The target is an IDEAL domain-containing protein from Clostridiaceae.

Target sequence: MARKIIKDTKYCQIFSQGKMLDEEYTYCIERIFVKAKDREEIRFSLYKDTVMTPQRYIPRSLDVTEEELIELIKQAIENSVFSKEFIKNLNELLNQKQSKN

Starting antibody Fv, with heavy (HC) and light (LC) chains each numbered sequentially: VH: EVQLQESGPSLVKPSQTLSLTCSVTGDSISGGEWSWIRKFPGNKLEYMGYIDFDGETYYHPSLKSRISITRDTSKNQHYLQLSSVTTEDTATYYCANRLLAYWGEGTLVTVSA VL: DIVLTQSPATLSVTPGDSVSLSCRASQSIVIFLHWYQQKSHESPRLLIKYIKRLHSGIPSRFSGSGSGTDFTLSINSVETEDFGMYFCQQTMNKPSTFGGGTKLEIK

A model of the two together, with the target as the first chain:
Amino acid sequence: MARKIIKDTKYCQIFSQGKMLDEEYTYCIERIFVKAKDREEIRFSLYKDTVMTPQRYIPRSLDVTEEELIELIKQAIENSVFSKEFIKNLNELLNQKQSKN
Amino acid sequence: EVQLQESGPSLVKPSQTLSLTCSVTGDSISGGEWSWIRKFPGNKLEYMGYIDFDGETYYHPSLKSRISITRDTSKNQHYLQLSSVTTEDTATYYCANRLLAYWGEGTLVTVSA
Amino acid sequence: DIVLTQSPATLSVTPGDSVSLSCRASQSIVIFLHWYQQKSHESPRLLIKYIKRLHSGIPSRFSGSGSGTDFTLSINSVETEDFGMYFCQQTMNKPSTFGGGTKLEIK
């Protein structure tokens, strides 16, 4: 299946986004292809609507592989970074969404 | 502060196409994501669909064959077209941002012979 | 589609009373429940996101609670400007849906 490219920069190609809009900011989790590394990563990014530039990318983002992200989540749980309520809600969300695709 | 204003005809005949414009003004809002919502007589709200920053659309399944949401980013305007209307499409139509934090004033559209 | 059932349909109160409005979902919507107010001749106004996150500029007498399928909007000491319609909305699944509303009116 030909993969759609949402944005193609010197650094990476962006294939998909989960977005949360809050006022002039758009918070994203993105699937990117990092050209220099020849691999896919997950980007946590921020965009801002400004008078001159809509959806301006705000440096810097966090880019990690899915393996690195799973390790970070495990460490966050083990070190009580996440509240119990957050873990409960995340588990419920995952259960509710797992039924398709 | 963001302001949204709907405009278009208030009376449409059955089988015609309802066409509305949402004009957006204010700071830091160009290129945003925009929704259309309607409120029927009897206070029932329906989320009709949205257009995202990239121009991709989502439509309520019940409207999918009749609805079109488009935009002109140079004019800061977004458009709703709903074809083949019936009296059941009589409602107050609102545009809003995708988060539904900013709403237009609403425009009543009556579908009547 | 996820159905949201709001109750009561109408709630008649005197200013100063404290009230609770119910929204019940046909399936779990986790935290993806939001509340809106619509006064006569006005557009809807966002009150609360994610069950209990008060939107900027909304008075602290409004609060939200609940989880999963059962949610409550509470107004501590109703003021005259609070009369109008209240709607809940879910954004867990597409299509996003609204409850049928609760009318808060003066007794």

Every structure and outcome described here is a computed prediction, and none comes from measurement.

The first variant changes LC Val30 to Ile and LC Met92 to Phe, and it ranks about level with the starting design, which remains the parent sequence. The longer Ile keeps valine's packing against target Asn89 and Glu92 and also reaches Leu93. Phe, like Met, lies against target Leu93, Gln96 and Lys97 and keeps a backbone hydrogen bond to Lys97.

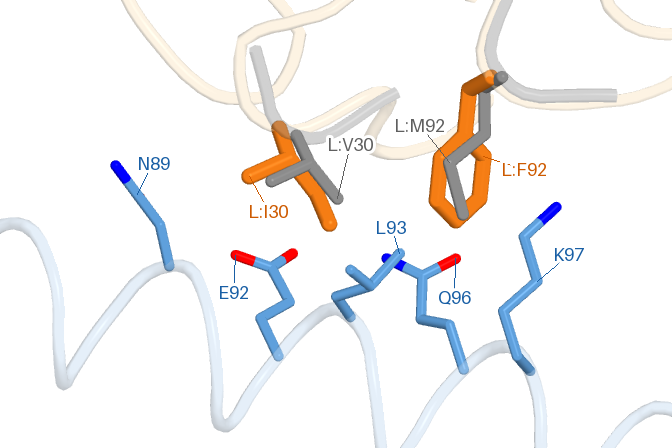
LC Val30 to Ile and LC Met92 to Phe, with old side chains in gray, new ones in orange and target Asn89, Glu92, Leu93, Gln96 and Lys97 in blue. Throughout, dashed lines are the polar contacts of just the one model drawn; the text counts only contacts that most of the models share.

Changing LC Ser28 to Val and LC Phe32 to Leu gives a poorer predicted binder. Val has no hydroxyl, so the hydrogen bond to target Glu92 gives way to packing against Gln96. The smaller Leu loses the ring's contact with target Leu93. Either loss could be responsible.

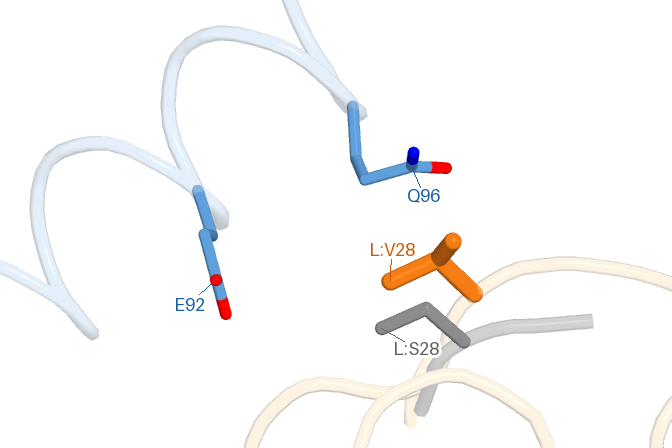
LC Ser28 to Val, beside target Glu92 and Gln96.

With HC Ser28 to Asn, HC Glu56 to Tyr, LC Val30 to Trp and LC Asn93 to Glu, the design ranks far lower. The complex cannot be modelled reliably, so only the old contacts offer clues. Tyr cannot keep HC Glu56's salt bridge to target Lys4, and Trp may be too bulky where valine met the target helix.

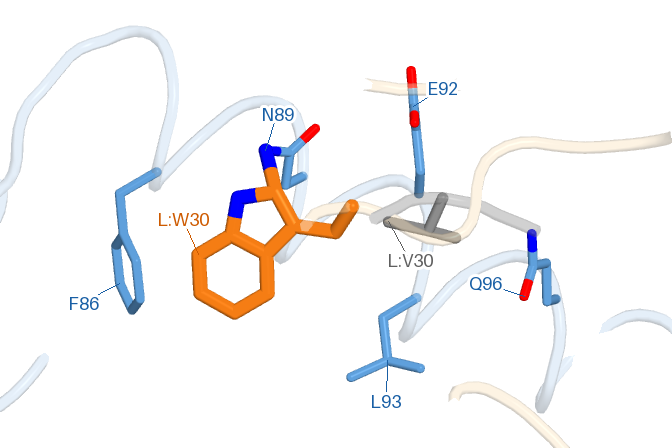
LC Val30 to Trp, with target Phe86, Asn89, Glu92 and Leu93.

A variant combining HC Gly31 to Glu, HC Tyr102 to Trp, LC Tyr50 to Asp and LC Arg53 to His is a much poorer predicted binder. Its placement on the target is uncertain. In the parent sequence, LC Arg53 pairs with target Asp22 and HC Tyr102 hydrogen-bonds to target Glu23. Replacing both while adding negative charge plausibly suits this acidic patch badly.

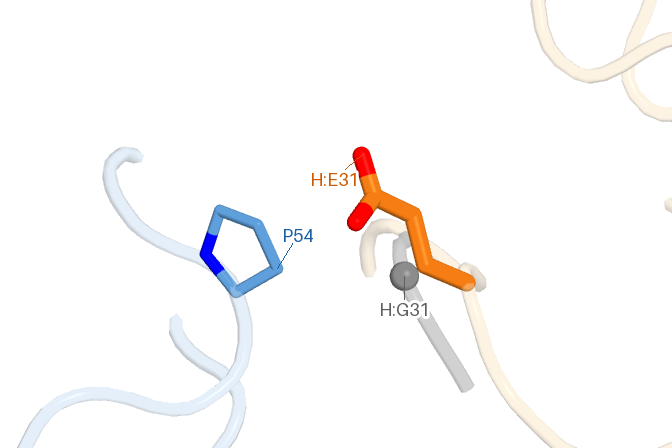
HC Gly31 to Glu, near target Pro54.

HC Ser28 to Asn together with LC Val30 to Asn ranks lower. The HC residue merely shifts from grazing target Asp49 to grazing Val51. LC Asn30 hydrogen-bonds to the backbone of target Asn89 but stops packing against Glu92. Hydrogen bonds also appear elsewhere, yet polar groups must shed water to form them, so they may bring little net gain.

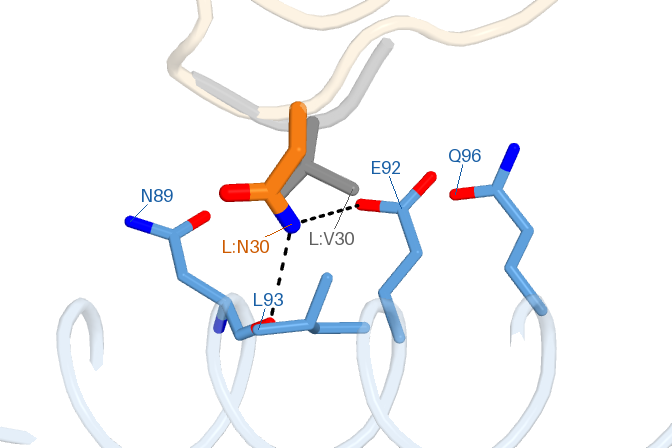
LC Val30 to Asn, with target Asn89, Glu92, Leu93 and Gln96.

Changing HC Glu33 to Leu, HC Phe53 to Thr, HC Leu99 to Phe and LC Val30 to Tyr drops the design far below the parent sequence. No dependable structure emerges. Leu cannot preserve HC Glu33's salt bridge with target Lys19, and LC position 30 again carries a large ring, but neither can be singled out as the cause.

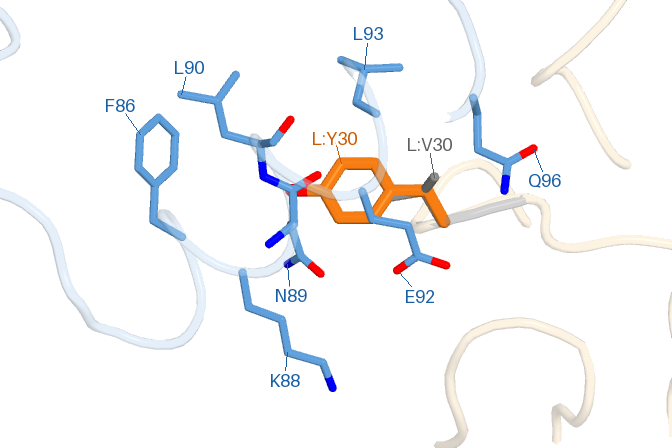
LC Val30 to Tyr, overlaid on the parent sequence's pose, near target Phe86, Asn89, Glu92 and Leu93.

HC Glu33 to Gly, HC Asp52 to Ser, HC Leu99 to Ala and LC Met92 to Gln leave the ranking essentially unchanged. Gly gives up the salt bridge to target Lys19 and the packing against Leu21, although HC Ala99 still meets that leucine and HC Arg98 joins it. LC Gln92 trades packing for a hydrogen bond to target Gln96. These gains may offset the losses, and the parent sequence stays.

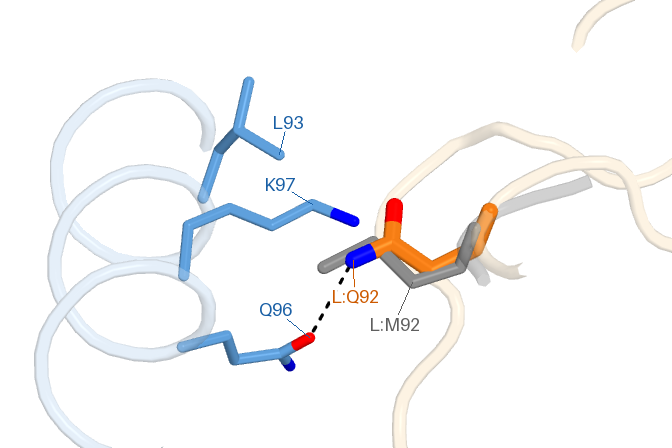
LC Met92 to Gln, with target Leu93, Gln96 and Lys97.

The pairing of HC Ser28 to Lys with LC Val30 to Ile ranks higher and becomes the parent sequence. Where Ser only brushed target Asp49, the long, positive Lys reaches a salt bridge with target Glu24. Ile again adds target Leu93, and LC Ser28 gains a backbone hydrogen bond to target Gln96. Ile brought no gain alongside LC Phe92, which hints at a role for the salt bridge, though neither change is tested alone.

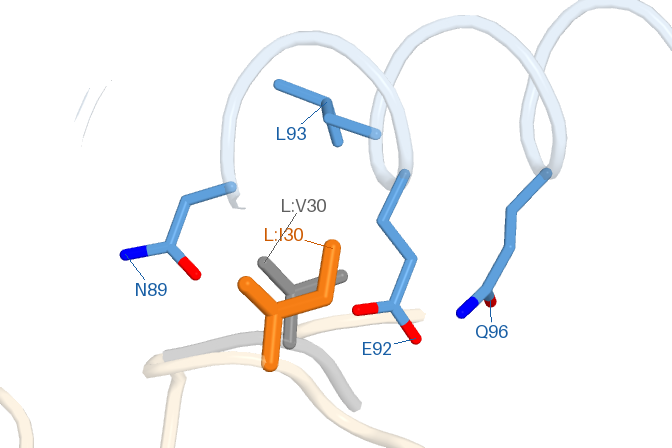
LC Val30 to Ile, with target Asn89, Glu92, Leu93 and Gln96.

LC Ile30 to Val with LC Met92 to Gln makes a poorer predicted binder than the new parent sequence. Both positions lose their packing against target Leu93, and Gln keeps only the backbone hydrogen bond to target Lys97. A salt bridge gained between LC Lys52 and target Glu85 apparently does not make up for the lost nonpolar contact.

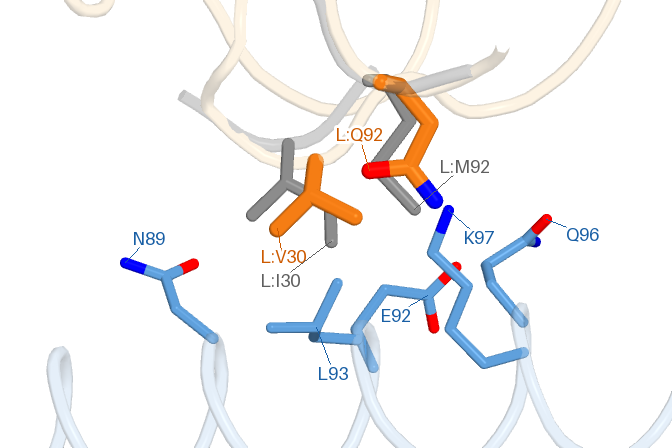
LC Ile30 to Val and LC Met92 to Gln, along target Asn89, Glu92, Leu93, Gln96 and Lys97.

The variant carrying HC Phe53 to Met and LC Arg53 to Leu ranks lower. Flexible Met keeps contact with target Gln55 and adds Lys19 and Leu21. Leu, however, abandons arginine's salt bridge to target Asp22. LC Lys49 takes up that aspartate, but may be an imperfect substitute.

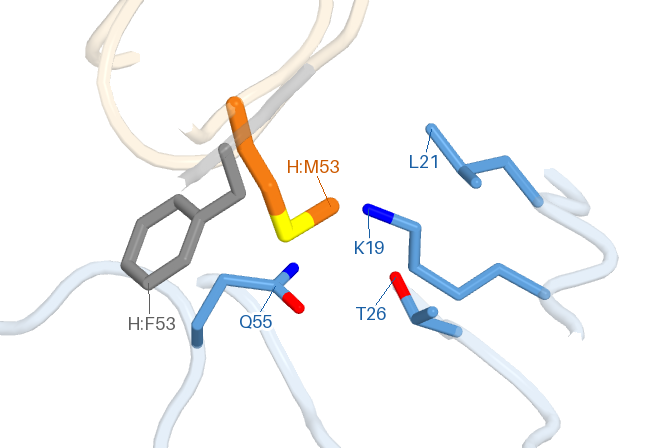
HC Phe53 to Met, among target Lys19, Leu21, Thr26 and Gln55.

Changing HC Glu56 to Met and LC Ser28 to Arg yields a comparable predicted binder, and neither change is kept. Met replaces a salt bridge to target Lys4 with simple packing, while Arg replaces a hydrogen bond to target Glu92 with a salt bridge. The lost and gained charge pairs may roughly cancel.

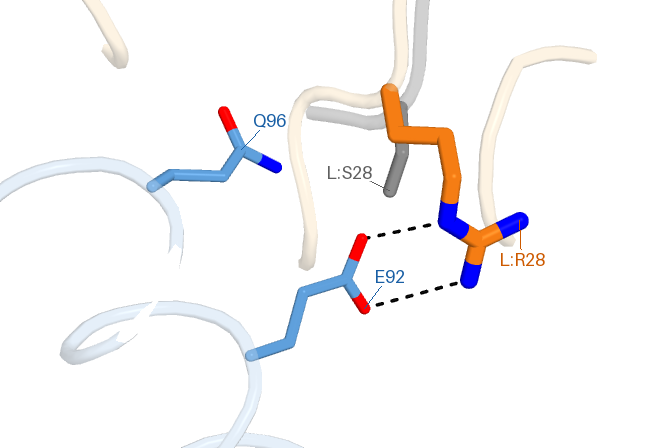
LC Ser28 to Arg, beside target Glu92 and Gln96.

With HC Glu33 to Trp, HC Asp52 to Gln, HC Tyr102 to His and LC Ser28 to Thr, the ranking falls. Trp lies against target Lys19 and Leu21, but neither it nor Gln offers the lysine a negative charge. His loses tyrosine's hydrogen bond to target Glu23. Thr preserves the bond to target Glu92, making the HC changes the likelier cause.

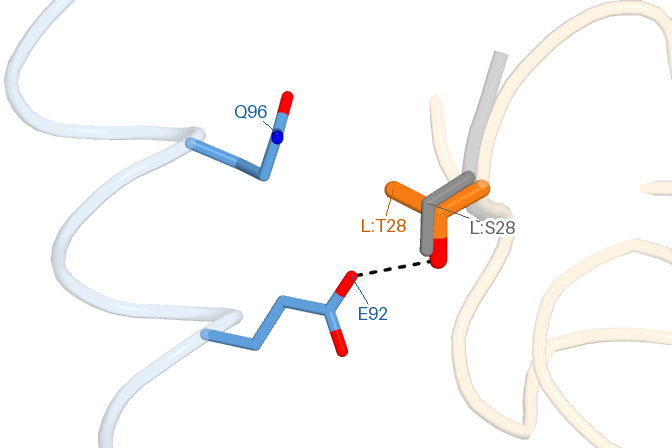
LC Ser28 to Thr, beside target Glu92 and Gln96.

HC Ser30 to Thr, HC Leu99 to Gln, HC Ala101 to Gln and LC Met92 to Phe produce a better predicted binder, and all four are carried forward. HC Ala101 had no lasting contact, whereas Gln hydrogen-bonds to target Asp22 and the backbone of Glu23. HC Gln99 bonds to that backbone too and packs against target Leu21, which Leu only skimmed. Thr remains peripheral, and Phe exchanges packing against target Leu93 for Lys97. The glutamines, whose long amide side chains suit an exposed backbone, offer a plausible explanation, although their effect is not isolated.

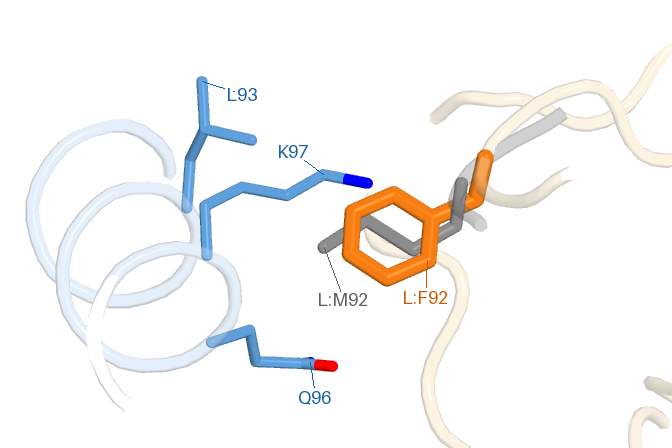
LC Met92 to Phe, with target Leu93, Gln96 and Lys97.

A variant with HC Glu33 to Asn and LC Ile31 to Tyr ranks lower. The shorter, neutral Asn still meets target Leu21 but loses the salt bridge to Lys19. Hydrogen bonds from HC Gln101 to target Asp22 and from HC Tyr102 to target Glu23 also disappear. New packing, by LC Tyr31 against target Asn89 and HC Ile29 against the target loop around Met52, seems insufficient compensation.

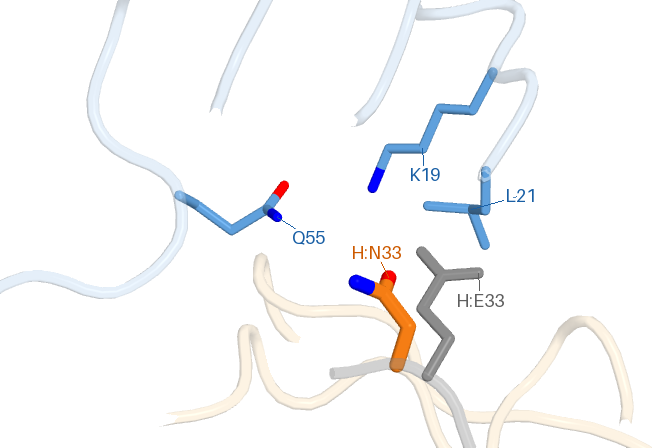
HC Glu33 to Asn, with target Lys19, Leu21 and Gln55.

Changing LC Ile30 to Thr and LC Phe32 to Tyr gives a far poorer predicted binder. Thr retains packing against target Glu92 but loses Asn89 and Leu93, while Tyr, like Phe here, hardly reaches target Leu93. A smaller, more polar residue at LC position 30 probably covers the helix less well, though the contacts may not explain so large a drop.

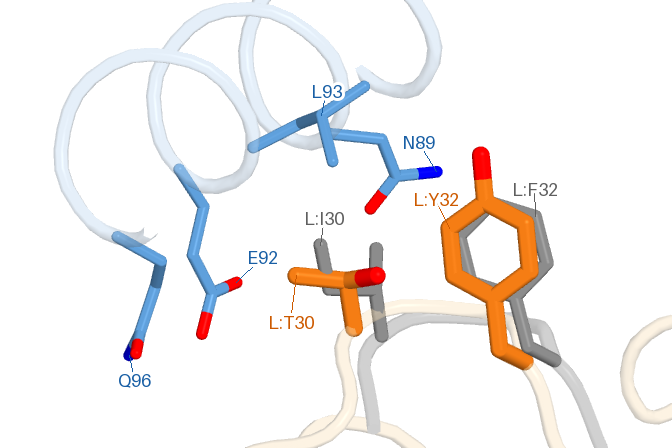
LC Ile30 to Thr and LC Phe32 to Tyr, with target Asn89, Glu92, Leu93 and Gln96.

With HC Asp52 to Glu and HC Phe53 to Tyr, the design ranks higher and takes over as the parent sequence. Glu is one methylene longer than Asp, turning a marginal contact with target Lys19 into a salt bridge. Tyr keeps the packing against target Gln55, exchanges Leu21 for Asp49, and hydrogen-bonds to both Asp49 and Gln55. Either small extension could contribute.

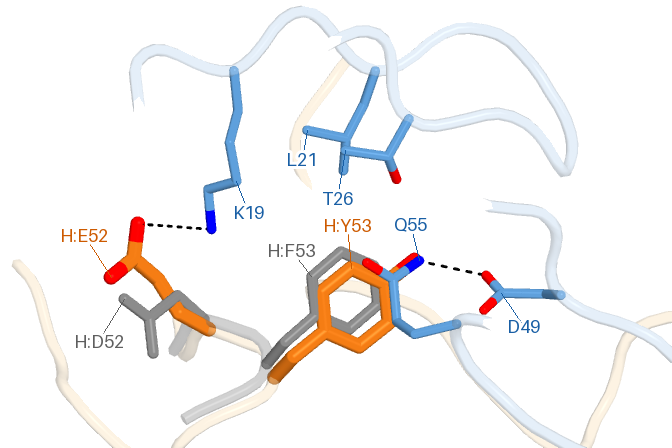
HC Asp52 to Glu and HC Phe53 to Tyr, with target Lys19, Leu21, Asp49 and Gln55.

HC Glu33 to Gln combined with HC Tyr53 to Arg is a poorer predicted binder. Gln preserves glutamate's shape and its contact with target Leu21, but not the salt bridge to Lys19. Arg pairs with target Asp49 at the expense of tyrosine's hydrogen bonds, and HC Gln101 loses some contact with target Asp22 and Glu23. Together, these losses seem to outweigh the new charge pair.

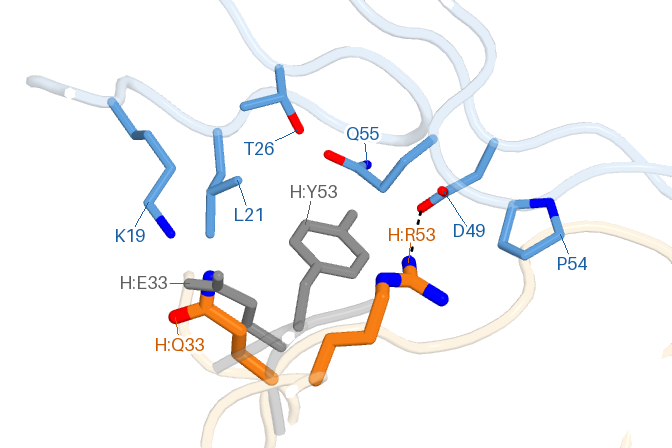
HC Glu33 to Gln and HC Tyr53 to Arg, with target Lys19, Leu21, Asp49 and Gln55.

Changing HC Thr57 to Lys and LC His55 to Tyr makes no appreciable difference to the ranking, so the parent sequence stands. HC position 57 has no stable target contact before or after. Tyr turns a glancing contact with target Glu23 into a hydrogen bond, and the contacts do not explain why this brings no gain.

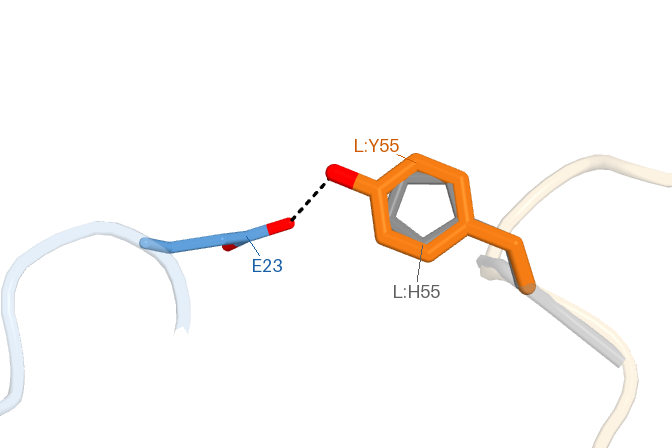
LC His55 to Tyr, beside target Glu23.

The best design overall ranks far above the start. It carries HC Ser28 to Lys, Ser30 to Thr, Asp52 to Glu, Phe53 to Tyr, Leu99 to Gln and Ala101 to Gln, along with LC Val30 to Ile and Met92 to Phe.

Final sequence: VH: EVQLQESGPSLVKPSQTLSLTCSVTGDKITGGEWSWIRKFPGNKLEYMGYIEYDGETYYHPSLKSRISITRDTSKNQHYLQLSSVTTEDTATYYCANRQLQYWGEGTLVTVSA VL: DIVLTQSPATLSVTPGDSVSLSCRASQSIIIFLHWYQQKSHESPRLLIKYIKRLHSGIPSRFSGSGSGTDFTLSINSVETEDFGMYFCQQTFNKPSTFGGGTKLEIK

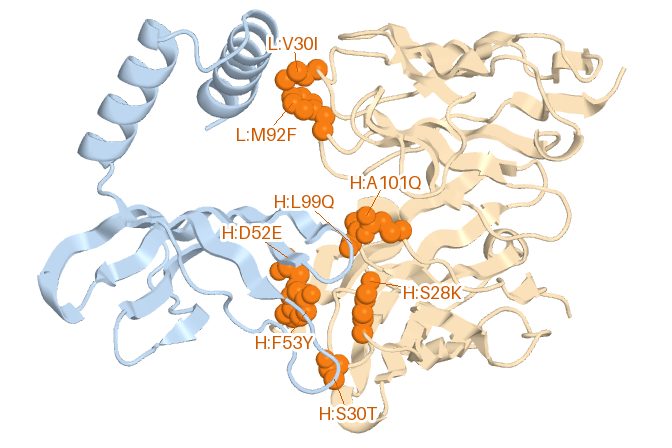
The whole final complex, with the target in pale blue, the binder in pale orange and side chains that differ from the start as orange spheres.

Against this target, the predictions favor matched charges and hydrogen bonds along the stretch from Lys19 to Glu24. Acidic HC Glu33 and Glu52 meet target Lys19, while basic LC Arg53 and HC Lys28 meet target Asp22 and Glu24, respectively. Long polar side chains at HC positions 99, 101 and 102 cover target Leu21 through Glu23. Elsewhere, HC Tyr53 offers a ring and a hydroxyl to target Asp49 and Gln55, and HC Asp54 and Glu56 pair with target Lys4.

Along the target helix from Asn89 to Lys97, the predictions favor a medium-sized nonpolar residue such as Ile at LC position 30, Phe or Met at LC position 92, and hydrogen-bonding partners at LC positions 28 and 93.

Because the changes come in groups, what to avoid is an inference. The predictions disfavor large rings or small polar residues at LC position 30, and the replacement of LC Arg53, LC Phe32 or HC Tyr102. They also generally favor keeping the charge of HC Glu33, since all but one of the variants that remove it rank lower.